# Nanobody variants against a Gemmatimonadota SCP2 domain

The target was an SCP2 domain-containing protein from a Gemmatimonadota bacterium.

Target sequence: MLQVLSLRGLLEAIAPELTERLRKAKQATGEIGLRVRGETVGLAWDGERLTVGEGKGDWVEIGQDGVMKMVLGLVPVEQVVEGEREDVAMLRAAFPVQGTATGVWG

Starting nanobody, numbered sequentially along the chain: EVQLVESGGGLVQAGGSLRLFCAASGFTFDSPLSAWLRQAPGKRREWVALIFSGGVTDYADSVKDRFTISRDNAKNTVSLQMNSLKPEDTAIYFCARKDKDYRLLWGQGTQVTVSS

Folding the sequences together gives this model.
């Protein structure tokens, strides 16, 4: 059976990566929600561990197909977050651009 | 050091099928995320399908129900089964995999051309 991965399931699946990136960046504690197609999921960072939850606080809207662009590092998070937001440092640390791989770019 | 090599591309008529393969040279690792991306002429590179180390998959809406990503850890390969191909699927297809440090590695790509 083919099932679409929910936003929460996706973030839970990559939480180990996000945790390691936030630790390496020494990211300040904080939390932010991600909202995609009506589903909101919260990311809470306490300096050591990342919790994926309901997203009850502030949140940013991510454009259609934007979440996978973030996960794969295809574009800066600012390009897929709707609106102008200066308070996305946690997301920038968790979802860096990865376009410097050794592959061929067209 | 680690290289990804895509294969299986070619010319196929609309409605046809192809299976792409991605092999990692060097050493075997349990990649936390593997993906197929594509880039059509004059367009941005877009994601197509991905699979996590736990086996959960996801697909772009444009290929959902037609493409299937799978992984063979014993052979250290990732594959993409492409069915019901359309001319708009014409692109260079790239394999991408994250290493143990979560760096994304890319292959050189394999051309898929779907004629009407």

Nothing was measured in the lab; every structure and outcome here is a computed prediction.

## 1. p.Pro32Tyr

In CDR1, p.Pro32Tyr was predicted to boost binding. Proline had made no steady contact, whereas tyrosine packed against the target's helical Glu17 and hydrogen-bonded to it, a natural pairing of hydroxyl and carboxylate. Binder Lys98 also gained a hydrogen bond to target Gln98. This variant became the template.

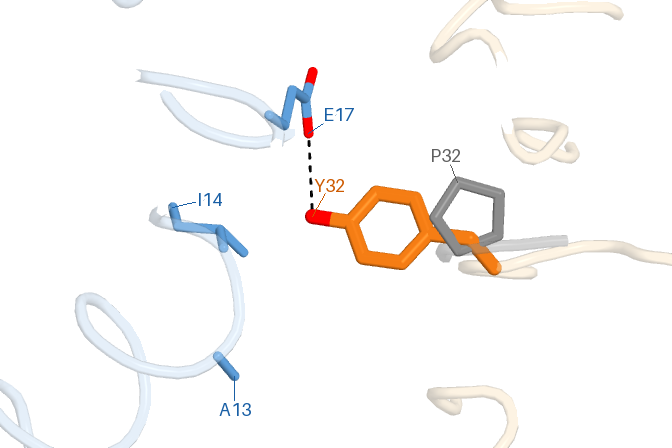
The p.Pro32Tyr swap beside Ala13, Ile14 and Glu17, with the old side chain gray, the new one orange and target residues blue. Here and below, any dashes link polar atoms that lie close in one sampled model; the text goes by what most predictions agree on, which may be fewer bonds.

## 2. p.Arg103Trp

The CDR3 swap p.Arg103Trp scored far below the template. Arginine had rested against target Trp105. With a rigid, uncharged indole in its place, the model found no reliable complex, leaving the cause unclear.

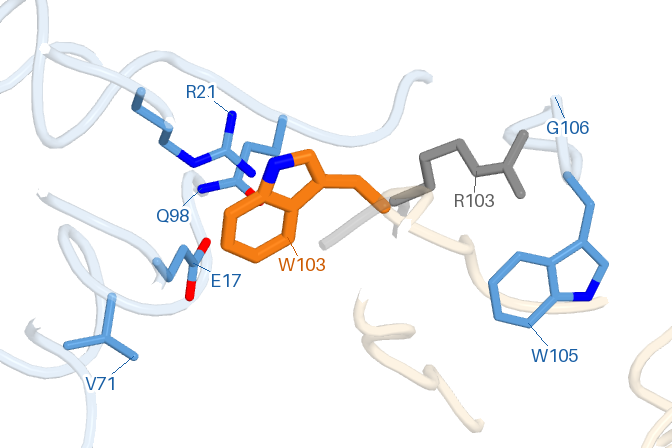
The p.Arg103Trp variant overlaid on the template's pose, near target Gln98, Trp105 and Gly106.

## 3. p.Asp30Ser, p.Gly54Asn and p.Lys98Arg

Together, p.Asp30Ser, p.Gly54Asn and p.Lys98Arg, one in each CDR, were predicted to diminish binding. Position 30 made no steady contact either way, and Asn54 only grazed target Ala13. Arg98 kept lysine's salt bridge to target Glu17 and its bond to the Val71 backbone, but lost the packing on Glu17 and the bond to Gln98. Binder Tyr32 also let go of Glu17. The broader guanidinium may have disturbed this cluster, though no swap could be blamed individually.

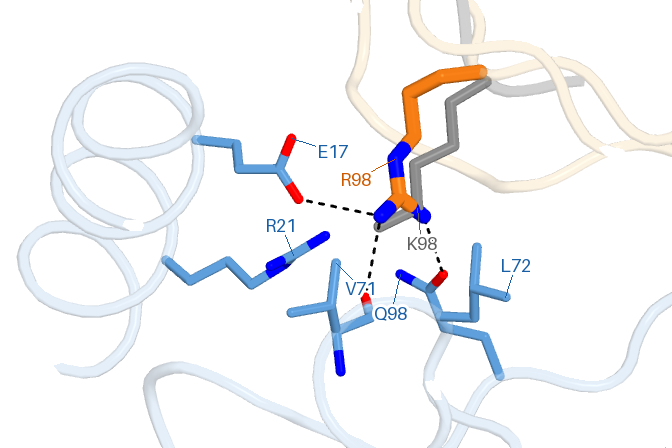
The p.Lys98Arg swap among target Glu17, Arg21, Val71 and Gln98.

## 4. p.Arg103Ile

With p.Arg103Ile, the nanobody was much less likely to bind, by the model. No dependable pose emerged to replace the one with arginine against target Trp105. Two differently shaped hydrophobic residues had now failed here, suggesting that arginine's charge or flexibility mattered.

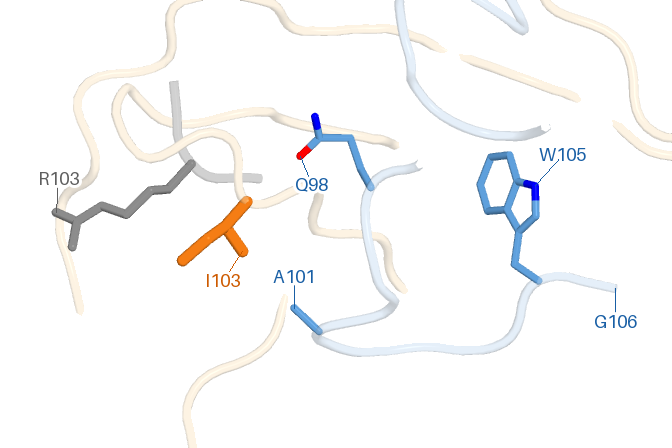
The p.Arg103Ile swap near target Gln98, Ala101 and Trp105.

## 5. p.Asp99Ser

Predicted binding was essentially unchanged by p.Asp99Ser in CDR3. The smaller serine gave up aspartate's contact with target Trp105, the pose shifted, and binder Arg103 and Leu105 left that tryptophan too. Packing there therefore seemed dispensable, and a poor explanation for the results at position 103. The template was kept.

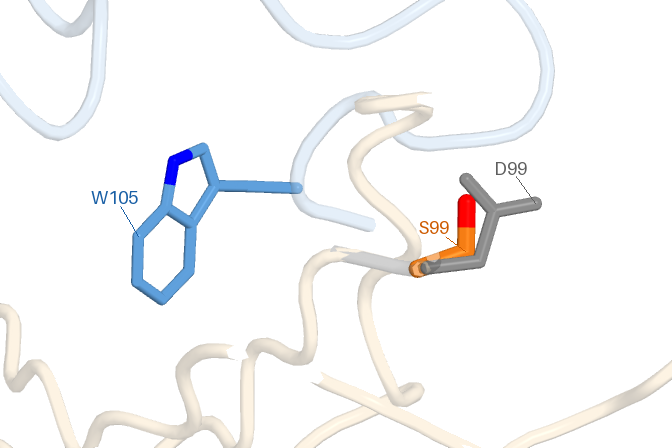
The p.Asp99Ser swap beside target Trp105.

## 6. p.Asp58Asn

In CDR2, p.Asp58Asn scored about level with the template. Asparagine still packed on target Met68, and its amide, a donor that aspartate lacks, bonded to the Leu5 backbone. Binder Thr57 also formed main-chain hydrogen bonds with target Gln3 and Leu5. Losses elsewhere, including the bond from framework Arg44 to target Gln79, may have offset these gains. The swap was not retained.

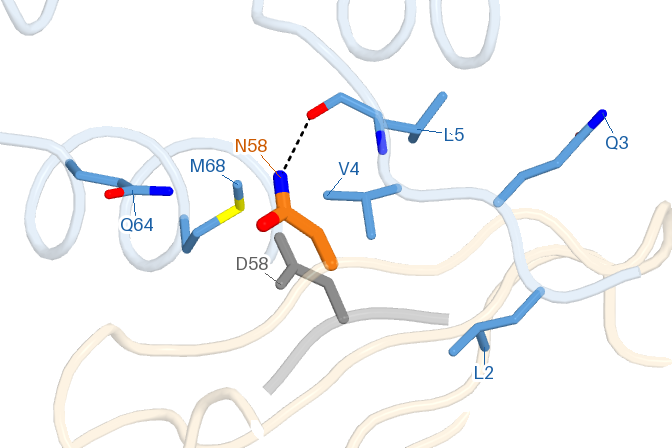
The p.Asp58Asn swap with target Gln3, Leu5 and Met68.

## 7. p.Tyr32Phe

The predicted effect of p.Tyr32Phe was negative. Without the hydroxyl, the ring lost its hydrogen bond to target Glu17 and merely brushed that residue and Ala13. Since neither proline nor phenylalanine matched tyrosine, the polar tip was probably what made it useful.

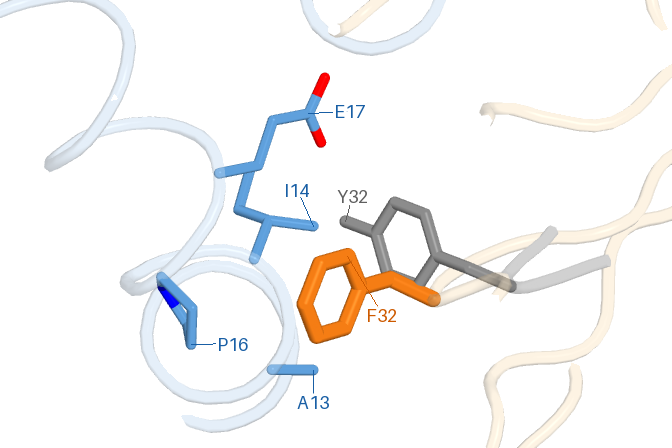
The p.Tyr32Phe swap beside target Ala13 and Glu17.

## 8. p.Leu105Tyr

Introducing p.Leu105Tyr in CDR3 made little predicted difference. Leucine had packed on target Trp105, while the larger tyrosine only skimmed Ala101. Binder Trp106 picked up a contact with the target tryptophan, perhaps compensating. The template stayed.

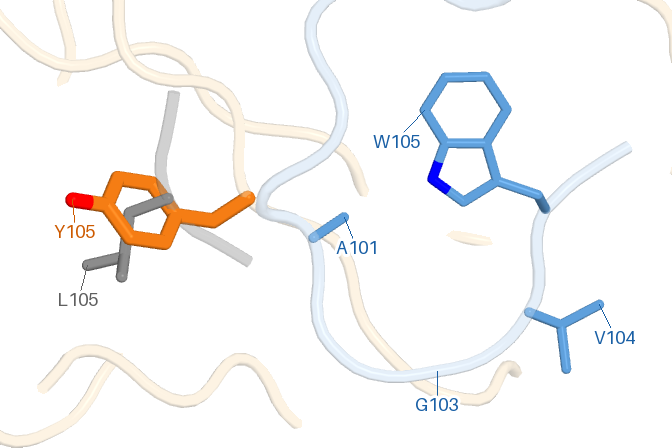
The p.Leu105Tyr swap near target Ala101 and Trp105.

## 9. p.Leu105Thr

The p.Leu105Thr variant also scored about the same as the template. The short, polar threonine lost leucine's packing on target Trp105 and found no steady partner. With both larger and smaller residues tolerated, this position appeared to contribute little, and leucine remained.

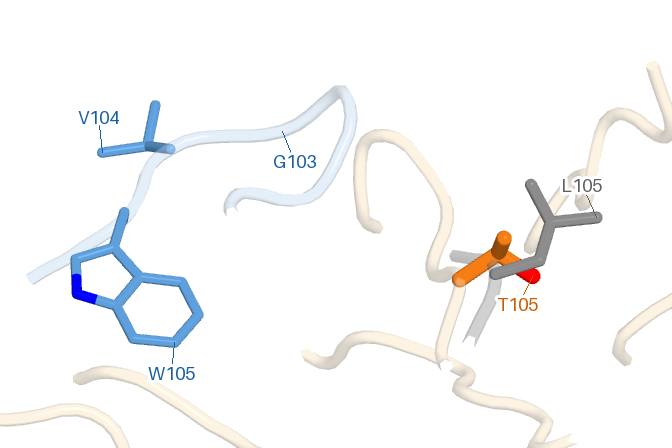
The p.Leu105Thr swap near target Gly103, Val104 and Trp105.

## 10. p.Lys98His

In CDR3, p.Lys98His was predicted to diminish binding sharply. Lysine had formed a salt bridge with target Glu17 and hydrogen bonds to Gln98 and the Val71 backbone, despite the like charge of nearby Arg21. Histidine gave no credible pose. Being shorter and mostly neutral, it probably could not serve those three partners.

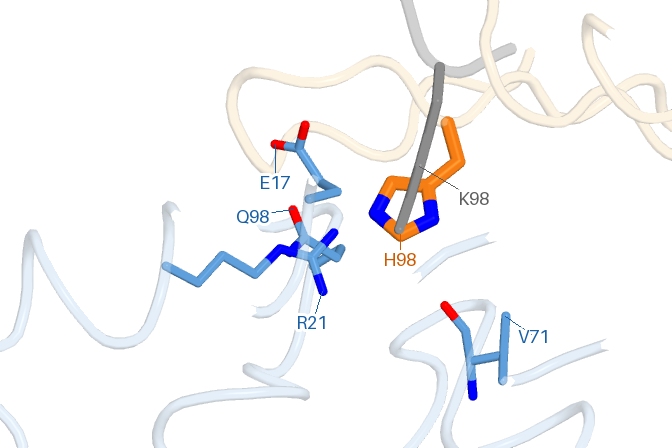
The p.Lys98His swap among target Glu17, Arg21, Val71 and Gln98.

## 11. p.Leu50Lys, p.Asp58Ser and p.Asp99Asn

The combination of p.Leu50Lys, p.Asp58Ser and p.Asp99Asn scored far below the template. Binder Leu50 and Asp58 had both packed on target Met68, and Asp99 on Trp105; the variant could not be placed with confidence. A lysine charge against methionine was a plausible culprit, since positions 58 and 99 had tolerated other swaps, but it was never tested alone.

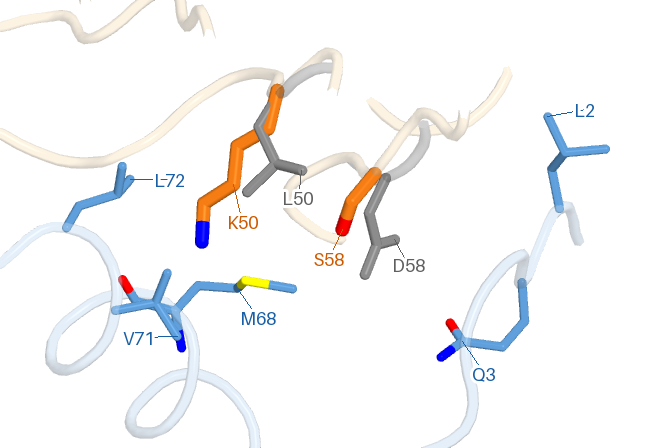
The p.Asp58Ser and p.Leu50Lys swaps overlaid on the template's pose, near target Gln3, Met68 and Leu72.

## 12. p.Leu50Asn, p.Val56Gly and p.Thr57Ile

With p.Leu50Asn, p.Val56Gly and p.Thr57Ile, all in CDR2, the nanobody was predicted to bind more tightly. Asn50 kept leucine's contact with target Met68, while Gly56 gave up valine's packing on Leu5. Where Thr57 had hardly reached target Val4, Ile57 packed on Leu2, Gln3 and Val4 and made main-chain hydrogen bonds with Gln3 and Leu5. Binder Gly55 added another to Gln3.

CDR2 thus paired, strand-like, with the target's N-terminal segment. Glycine's flexibility may have helped, although the swaps' contributions were not separated. All three entered the template.

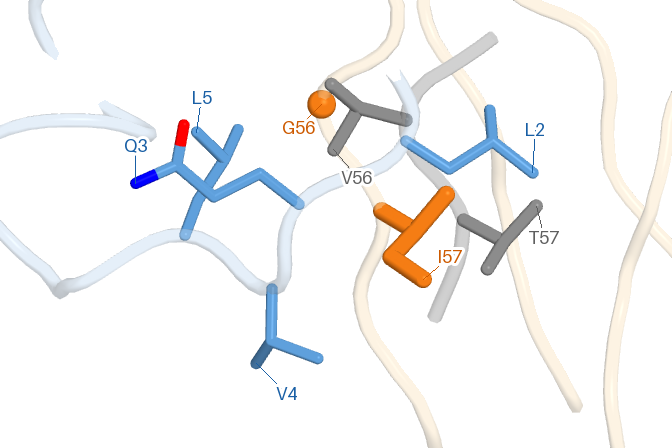
The p.Thr57Ile and p.Val56Gly swaps along target Leu2, Gln3, Val4 and Leu5.

## 13. p.Gly55Leu

For p.Gly55Leu, the predicted effect was strongly negative. Glycine's main-chain bond to target Gln3 gave way to glancing leucine contacts with Leu2, Gln3, Leu5 and Ala13. Binder Ile51 also lost its packing on target Leu2. The turn probably needed a backbone shape that glycine adopts more easily.

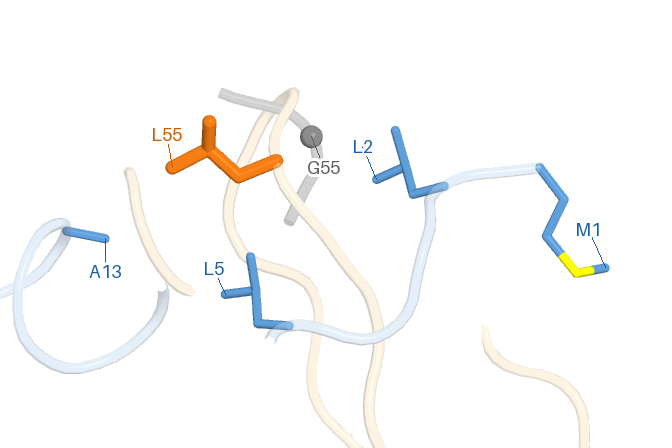
The p.Gly55Leu swap near target Met1, Leu2, Leu5 and Ala13.

## 14. p.Asp58Asn

On the current template, p.Asp58Asn was predicted to boost binding. Aspartate had only grazed target Leu10; asparagine packed against it and hydrogen-bonded to the Leu5 backbone, while binder Tyr59 gained packing on target Val4. The same swap had been neutral in variant 6, so its value apparently depended on the remodelled CDR2. It was carried forward.

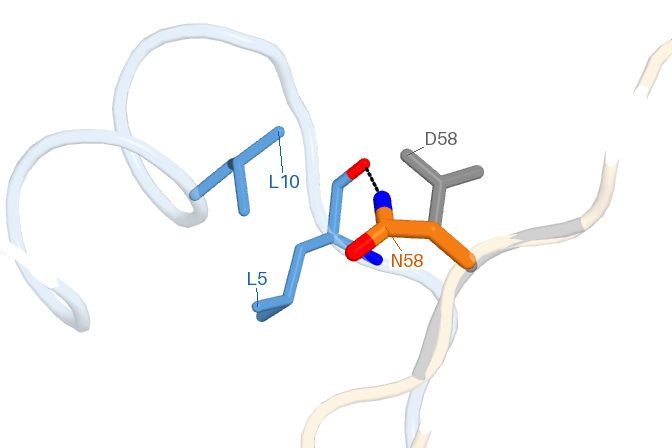
The p.Asp58Asn swap beside target Leu5 and Leu10.

## 15. p.Ile57Thr

Reverting with p.Ile57Thr left predicted binding about where it was. Threonine lost the packing on target Val4 but kept Leu2 and both main-chain bonds, and added a hydrogen bond to the Gln3 backbone. Backbone pairing, supported by either β-branched residue, seemed to matter more than isoleucine itself. The template kept Ile57.

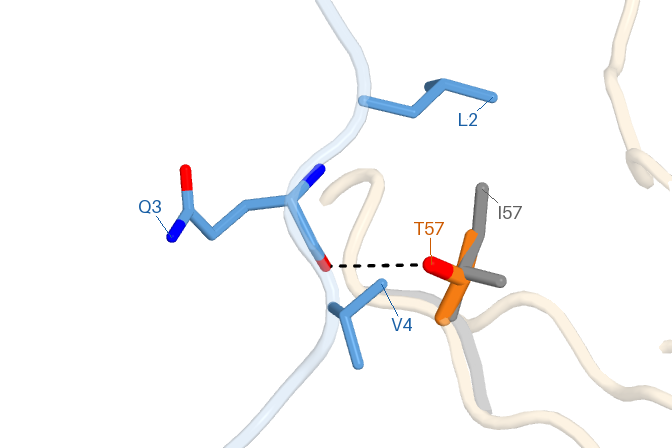
The p.Ile57Thr swap along target Leu2, Gln3 and Val4.

## 16. p.Tyr102Arg

By the model, p.Tyr102Arg in CDR3 made binding far less likely. Tyrosine had lain against target Glu17 and Glu20, with its backbone bonded to Arg21. Despite the two acids nearby, arginine produced no trustworthy pose. Loss of the flat ring, or repulsion from Arg21, might explain this.

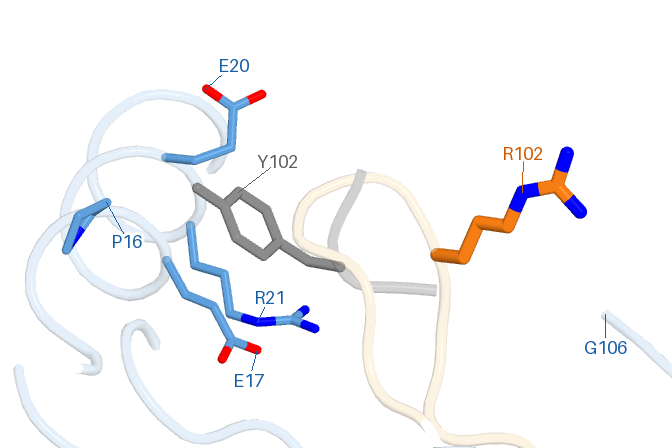
The p.Tyr102Arg variant overlaid on the template's pose, near target Glu17, Glu20 and Arg21.

## 17. p.Gly56Ser

The p.Gly56Ser variant was predicted to bind much more weakly. Serine packed on target Leu5, which glycine had scarcely touched, but binder Gly55 lost its bond to target Gln3 and Ile57 its packing on Val4. The earlier Val56 designs had likewise touched Leu5 and lacked that bond, suggesting that a side chain here hindered the close pairing.

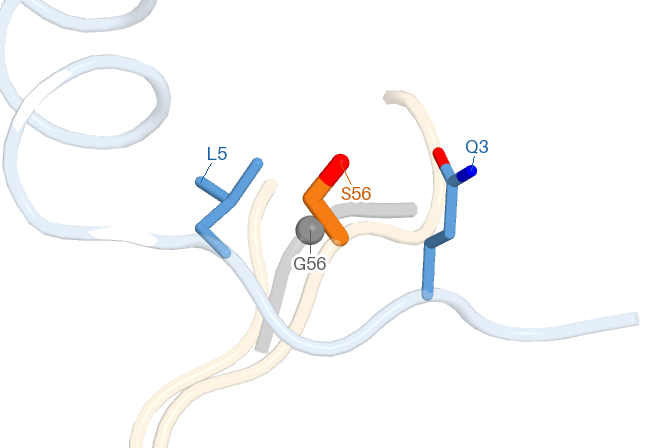
The p.Gly56Ser swap beside target Gln3 and Leu5.

## The final design

Variant 14 was the best overall and scored far above the start, with a confidently modelled interface. It carried p.Pro32Tyr, p.Leu50Asn, p.Val56Gly, p.Thr57Ile and p.Asp58Asn.

Final sequence: EVQLVESGGGLVQAGGSLRLFCAASGFTFDSYLSAWLRQAPGKRREWVANIFSGGGINYADSVKDRFTISRDNAKNTVSLQMNSLKPEDTAIYFCARKDKDYRLLWGQGTQVTVSS

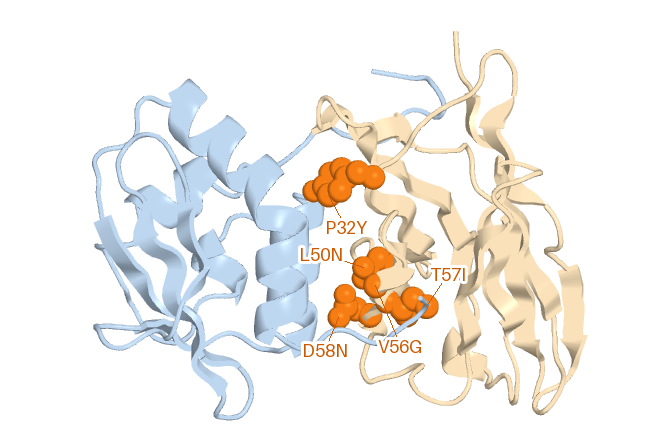
The final complex, with the target pale blue, the binder pale orange and side chains differing from the start as orange spheres.

## What the predictions favored

Around target Glu17, the predictions favored a hydroxyl-bearing ring at binder position 32, lysine at 98 and tyrosine at 102. Along target Leu2 to Leu5, they favored backbone pairing, with glycines at 55 and 56, isoleucine or threonine at 57 and, in that setting, asparagine at 58.

Between these sites, binder Phe52 covered target Leu5, Leu10, Ala13 and Ile14, while Leu33, Ala35, Leu37, Trp47 and Asn50 covered the patch formed by Met68, Leu72 and Leu74. Of these binder positions, only 50 was varied. Positions 99 and 105 tolerated the single swaps tried.

The predictions argued against adding side chains at 55 or 56 in the paired loop, removing the Tyr32 hydroxyl, placing histidine at 98 or arginine at 102, and replacing Arg103 with a hydrophobic residue.